The starting design is a 72-residue minibinder that lays a strand and a helix against a DUF4440 domain-containing protein from Arthrobacter.

Target: MENELVELETAGWHALSTGPEEATAFYSEVLAREPVMMLTNGLRIADRRQVIESMGGPPWSAFEIIDPEESYLGPDVGVLSYKVRADRDGTPYTALLSSVYAKEDGEWKLALHQHTPY

Starting design: MEILDFEHQGEKVRVIKERLGDFYRITVEFIDEDGEEKTFELFSEDFTFEKFLDFLEKNAGYSLVAALVLFV

Here is the predicted structure of the unmutated complex.
């Protein structure tokens, strides 16, 4: 189905924009068994529990997903790239985003997520 | 190499500051609720323990790792 990864990524940004409990609940379900997060300042998080906890910060105030593109490497592996323009308490944030989703038990799970701020 | 030990939300945390040329590598170590050691690395050009502790105090309502995501 087209747009499955964009829809899932967008739901994640909505959860991150709602609050810590919503974000951690969402990613407890959507994260792969062995996720990897590549964030800013050299921060790499690969312990699943720690990845979920990292999602429990202050919510985004606004976000816009720009020019999303899905590319499937196979029936069970998809890559989503996009730009984000977001705001958190008046602090703007822009980045190129890449997410790799892989199926686990027939469901898309977030396996890799990387920010490239600009 | 400089080291600071402190507590955050009741958990013992060790922060190690190492100079790597024009910037610092900051290693944050703690013991999670299962007794396992966890380590995070950050990089900064102007890190000080004072700035880091002030930042954690301002974000005291968040877990250590959630606060680290915000630290710049």

On the binder's fourth strand, Phe40 covers target Leu43 and Ile45, while Phe43 pairs its backbone with target Asn41. The binder's second helix lies across target Glu53 to Pro58, and salt bridges reach target Asp47 and Arg49. Every structure and binding outcome here is computed, not measured. Swaps always refer to the binder, and each variant is compared with the baseline, the best design so far.

Phe40Leu/Ala66Ile changes the ring resting on target Leu43, Ile45 and Gln50, and a helix alanine that grazes the target around Gly56. The predicted gain is large, and this becomes the baseline. Leu40 keeps target Ile45, Ile66 meets target Glu53 and Gly56, and binder Ser63 and Val72 gain hydrogen bonds. Either swap could be improving the fit.

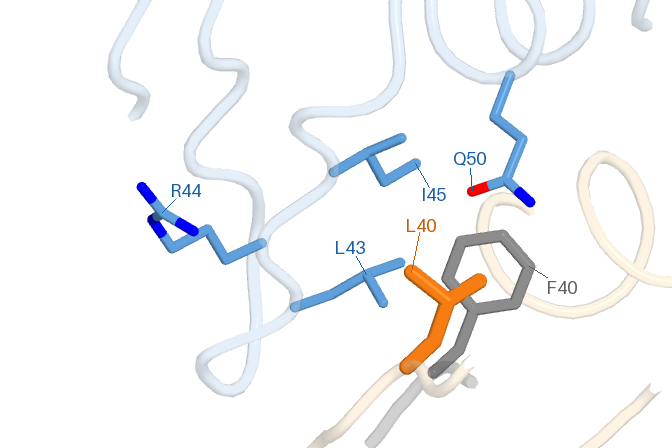
Phe40Leu, with the old side chain gray, the new one orange, and target Leu43, Arg44, Ile45 and Gln50 blue. Throughout, dashed lines are the polar contacts of just the one model drawn; the discussion ignores those that don't recur across predictions.

Leu40Ile/Leu70Met alters the leucines against target Ile45 and Pro58, respectively. It scores far below the baseline. Met70 still reaches the proline, but Ile40 loses target Ile45, suggesting that branching near the backbone fits poorly here.

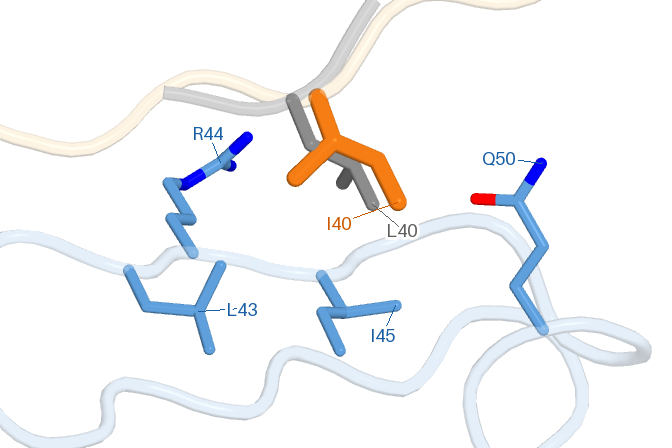
Leu40Ile beside target Leu43, Arg44, Ile45 and Gln50.

Phe30Leu/Leu40Lys replaces a third-strand ring that skims target Gln50 and the leucine on target Ile45. The calculation strongly disfavors it and finds no reliable placement. Putting a charge on a hydrophobic patch is a plausible cause.

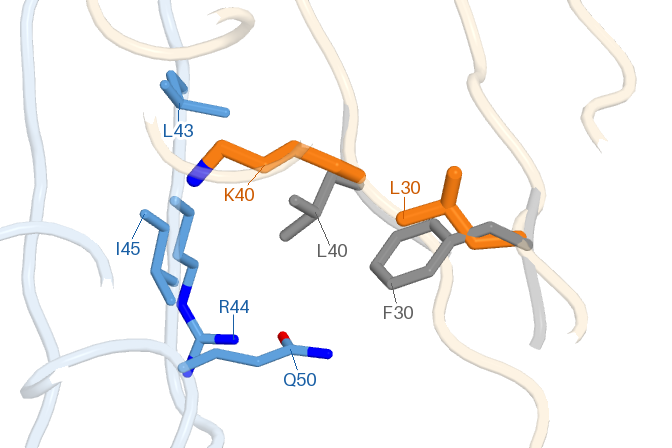
Leu40Lys and Phe30Leu, overlaid on the baseline pose, near target Leu43, Ile45 and Gln50.

Leu40Met/Ile66Met/Leu68Lys changes the contacts with target Ile45, Glu53 and Gly56, plus a helix leucine just reaching target Leu43. Predicted binding is much weaker. The complex is too uncertain to interpret, though these flexible side chains may pack less snugly.

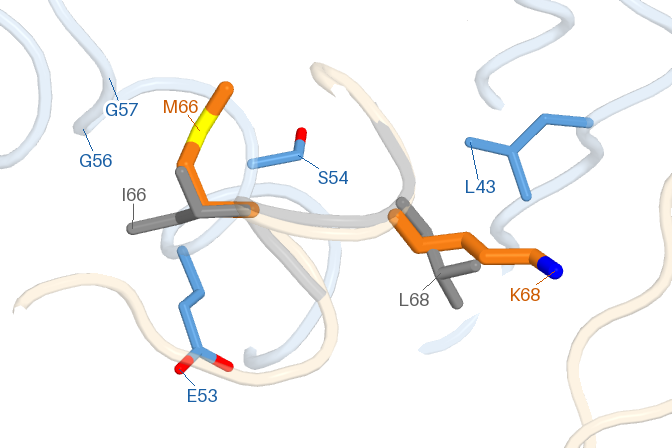
Ile66Met and Leu68Lys with target Leu43, Glu53 and Gly56.

Leu40Glu/Phe43Tyr/Ile66Leu involves the residues on target Ile45, Asn41, and Glu53 with Gly56, in that order. The result is a large predicted loss, with no dependable pose. As with lysine, burying a charge at binder position 40 may be costly.

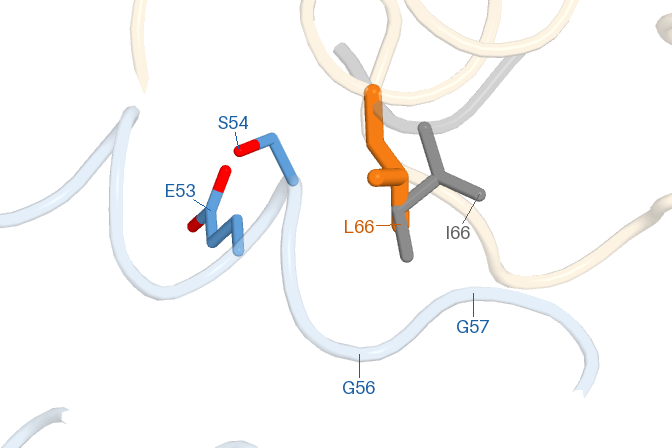
Ile66Leu near target Glu53, Ser54, Gly56 and Gly57.

Val65Asn/Leu70Trp/Val72Leu alters helix residues on target Glu53, Ser54 and Pro58, and the terminal valine against target Thr40, Asn41 and Leu43. The combination is expected to hurt badly, and the binder's position becomes uncertain. Added polarity or added bulk could be responsible.

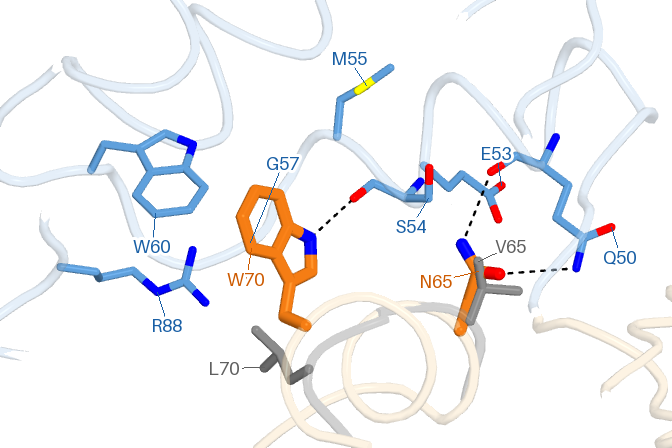
Leu70Trp and Val65Asn amid target Glu53, Ser54, Trp60 and Arg88.

Ile26Val/Val65Pro/Ile66Ala changes a strand residue without lasting target contact and the helix pair covering target Glu53, Ser54 and Gly56. It scores far below the baseline. Pro65 adds target Gln50 and Ala66 shifts to target Ser54, but binder Ser63 and Val72 lose their hydrogen bonds, and binder Glu33 approaches the like-charged target Glu53. The binder may be seated less well.

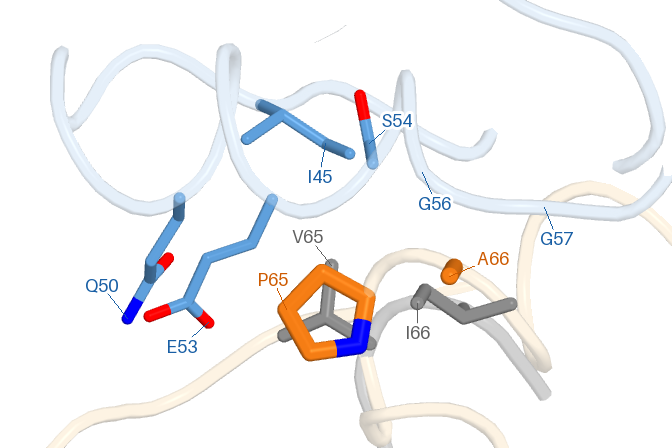
Val65Pro and Ile66Ala with target Gln50, Glu53, Ser54 and Gly56.

Leu42Phe enlarges a fourth-strand residue that only brushes target Asn41, Gly42 and Leu43. The calculation favors it, and it is carried forward. Phe42 rests on target Leu43, and binder Val72 gains a backbone hydrogen bond to target Asn41. The ring probably spans a gap that leucine leaves open.

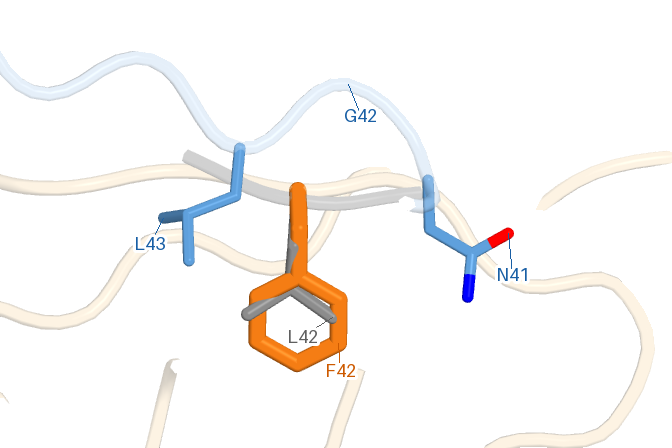
Leu42Phe beside target Asn41, Gly42 and Leu43.

Phe30Tyr/Thr39Ser/Ile66Ala changes the ring near target Gln50, a strand threonine with no persistent contact, and the isoleucine on target Glu53 and Gly56. Predicted binding is stronger, so all three swaps enter the baseline. Tyr30 hydrogen-bonds to target Gln50, Ala66 retains target Gly56, and binder Leu40 adds target Leu43 and Gln50. The new hydroxyl is an attractive explanation, but its effect is not isolated.

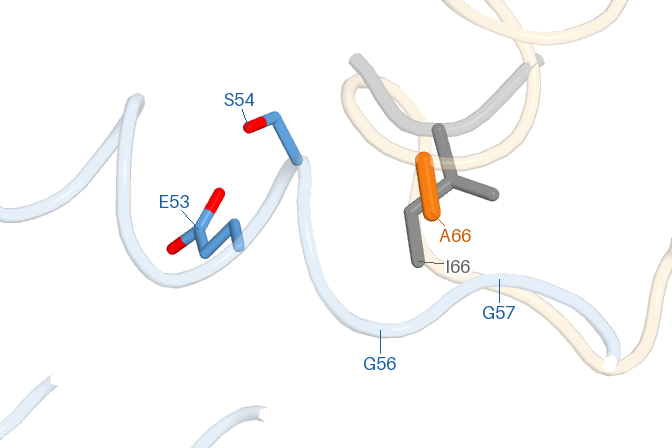
Ile66Ala near target Glu53, Ser54, Gly56 and Gly57.

Phe43Tyr/Tyr62Leu/Ala66Gln alters the ring at target Asn41 and Gly42, a loop tyrosine over target Gly57 and Pro58, and the alanine on target Gly56. This brings a predicted loss. Gln66 hydrogen-bonds to the target backbone, yet Leu62 loses target Gly57, Tyr43 loses target Gly42, and binder Leu68 and Val69 shed contacts. The new polar bonds apparently do not repay the lost packing.

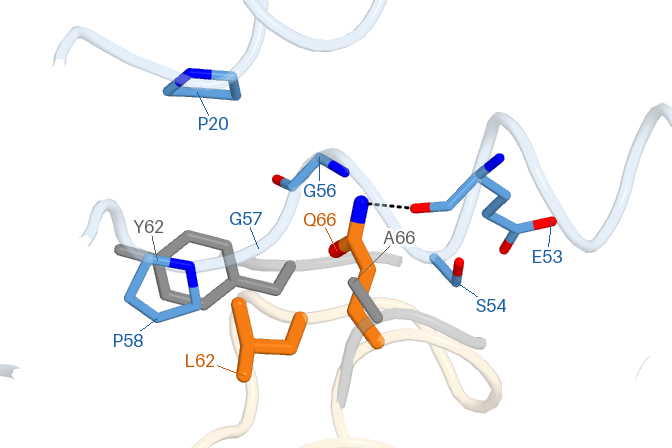
Ala66Gln and Tyr62Leu with target Glu53, Gly56, Gly57 and Pro58.

Asp34Ile/Glu41Tyr replaces a loop aspartate salt-bridged to target Arg49 and a strand glutamate skimming target Gly42 to Arg44. Predicted binding is essentially unchanged, and the baseline stays. Ile34 leans on the arginine while Tyr41 remains peripheral, so this salt bridge seems dispensable.

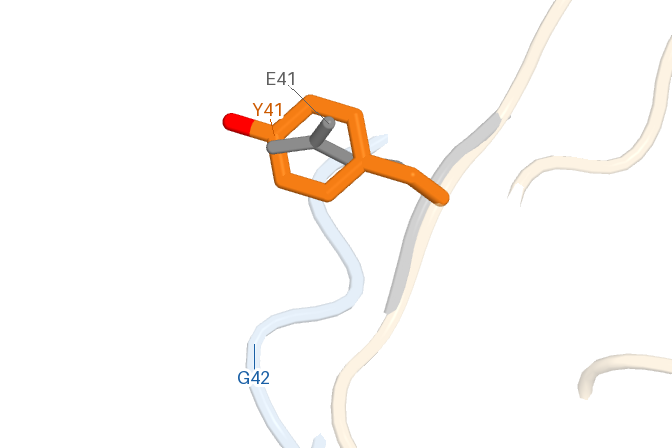
Glu41Tyr beside target Gly42.

Lys38Asn/Ser39Gln/Val72Gln changes the lysine paired with target Asp47, a serine grazing target Gln50, and the valine holding target Thr40, Asn41 and Leu43. It is heavily disfavored by the calculation. The salt bridge disappears, Gln39 stays marginal, and Gln72 merely brushes target Asn41. Losing both anchors likely explains the drop.

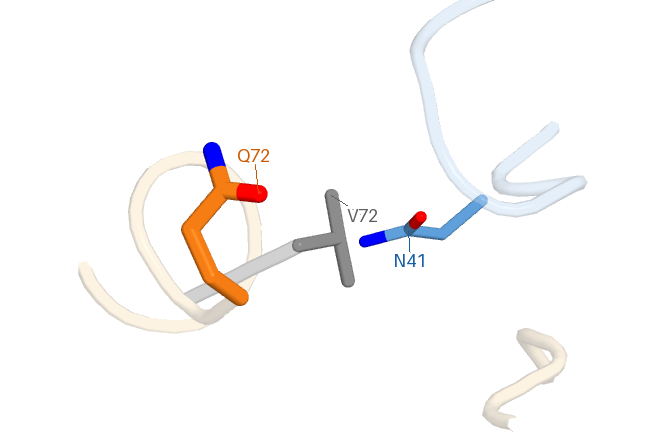
Val72Gln near target Asn41, with the old binder overlaid on the new pose.

Val65Pro alone replaces the valine against target Gln50, Glu53 and Ser54. It scores about level with the baseline and is not kept. Proline preserves those contacts, perhaps because a helix tolerates it near its start. The earlier loss involving this swap therefore probably depends on the accompanying swaps or the different baseline.

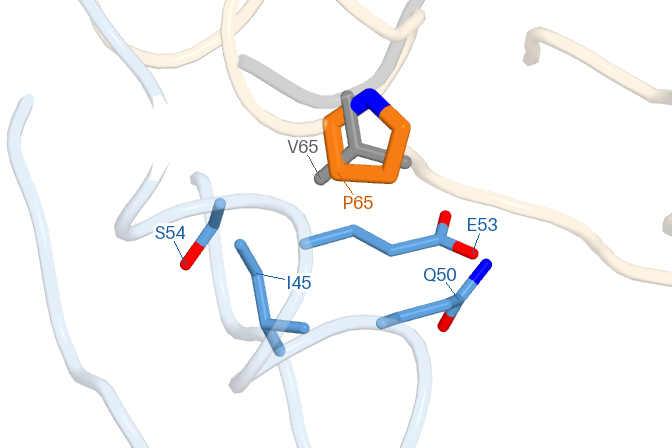
Val65Pro with target Ile45, Gln50, Glu53 and Ser54.

Ser39Arg lengthens the strand residue that grazes target Gln50. The calculation is indifferent, and serine stays. Binder Glu33 gains a salt bridge to target Arg49, but Arg39 itself hardly engages, suggesting a peripheral position.

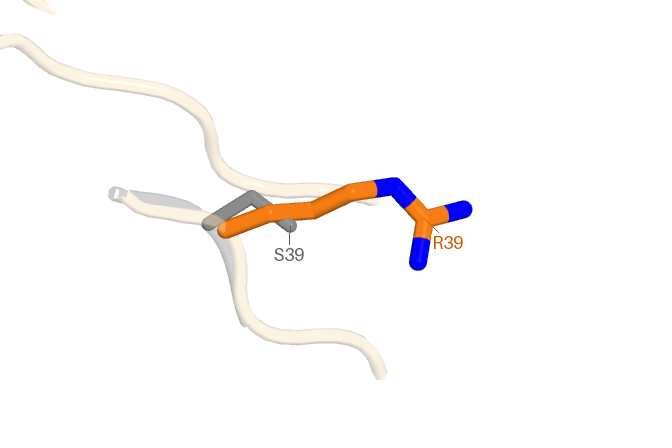
Ser39Arg, with no target residue close enough to draw.

Phe42Tyr/Val72Gln alters the ring on target Leu43 and the valine at target Thr40, Asn41 and Leu43. The pair is expected to hurt. Tyr42 keeps its contact, but Gln72 lets go, and target Asn41 hydrogen-bonds to the binder's helix instead of binder Phe43. Disturbed strand pairing and a loosened terminus may both contribute.

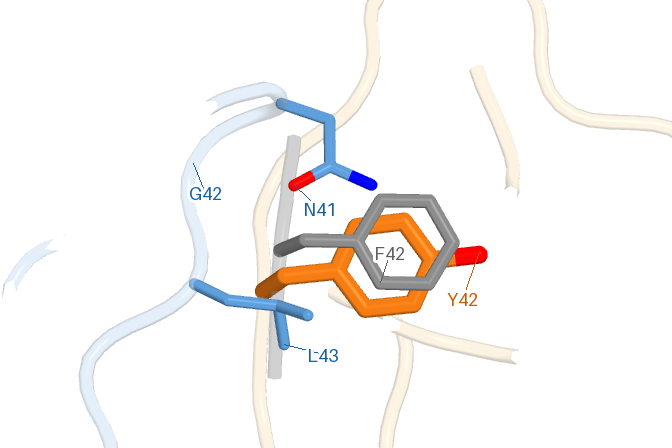
Phe42Tyr beside target Asn41, Gly42 and Leu43.

Phe43Asn/Tyr62Leu/Val65Thr changes the rings over target Gly42, Gly57 and Pro58, and the valine on target Gln50, Glu53 and Ser54. Predicted binding is weaker. Leu62 keeps its contacts and Thr65 hydrogen-bonds to target Glu53, while Asn43 retains the backbone pairing but loses target Gly42. Reduced nonpolar coverage may be the cost.

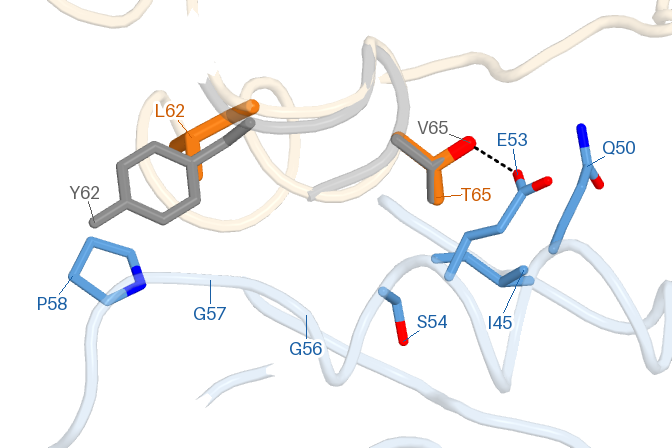
Val65Thr and Tyr62Leu with target Gln50, Glu53, Ser54, Gly57 and Pro58.

Phe42Asp/Ala66Leu/Leu70Met replaces the residues on target Leu43, Gly56 and Pro58, respectively. A large predicted loss follows. Leu66 adds target Gly57 and Met70 adds target Arg88, but binder Phe43 loses its backbone pairing. A carboxylate against the hydrophobic target Leu43 plausibly unsettles the strand.

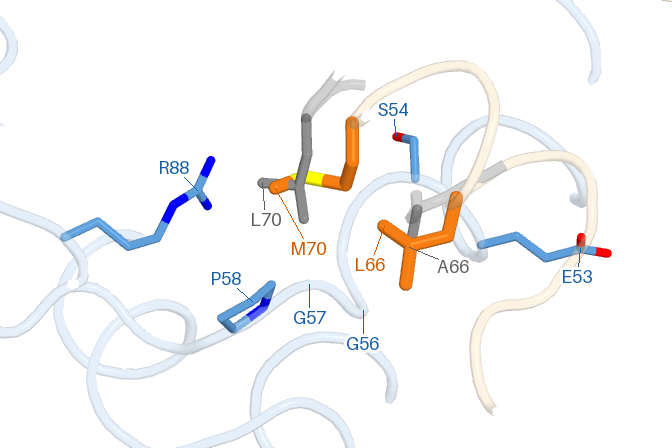
Ala66Leu and Leu70Met near target Gly56, Gly57, Pro58 and Arg88.

The best design overall carries Phe30Tyr/Thr39Ser/Phe40Leu/Leu42Phe, with position 66 back at alanine. It scores far above the start, and its interface is predicted with confidence.

Final design: MEILDFEHQGEKVRVIKERLGDFYRITVEYIDEDGEEKSLEFFSEDFTFEKFLDFLEKNAGYSLVAALVLFV

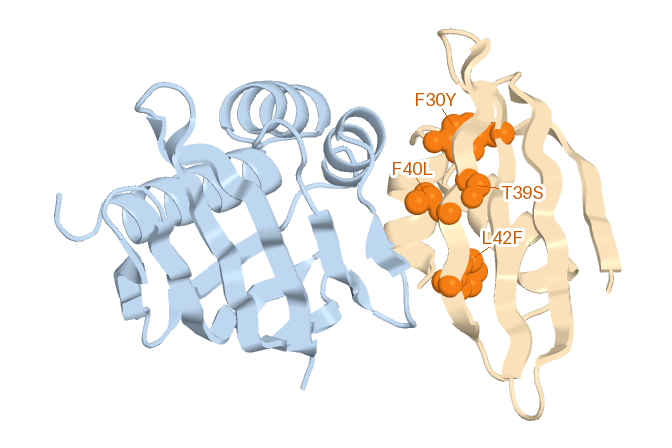
The final complex, with the target pale blue, the binder pale orange, and side chains that differ from the start as orange spheres.

The predictions favor a binder that covers target Leu43 and Ile45 with well-fitted nonpolar side chains, leucine at 40 and phenylalanine at 42, while binder Phe43 pairs its backbone with target Asn41. Along and beside the binder's helix, they favor Tyr62 and Leu70 over target Pro58, compact residues at 65 and 66, and Val72 against the target's Thr40 loop. Polar support comes from binder Tyr30 at target Gln50 and binder Lys38 at target Asp47, whereas binder positions 34, 39 and 41 appear tolerant.

Although most swaps are judged only in combination, the predictions argue against charge at binder position 40 or 42, glutamine at 72, and trading nonpolar packing for extra hydrogen bonds.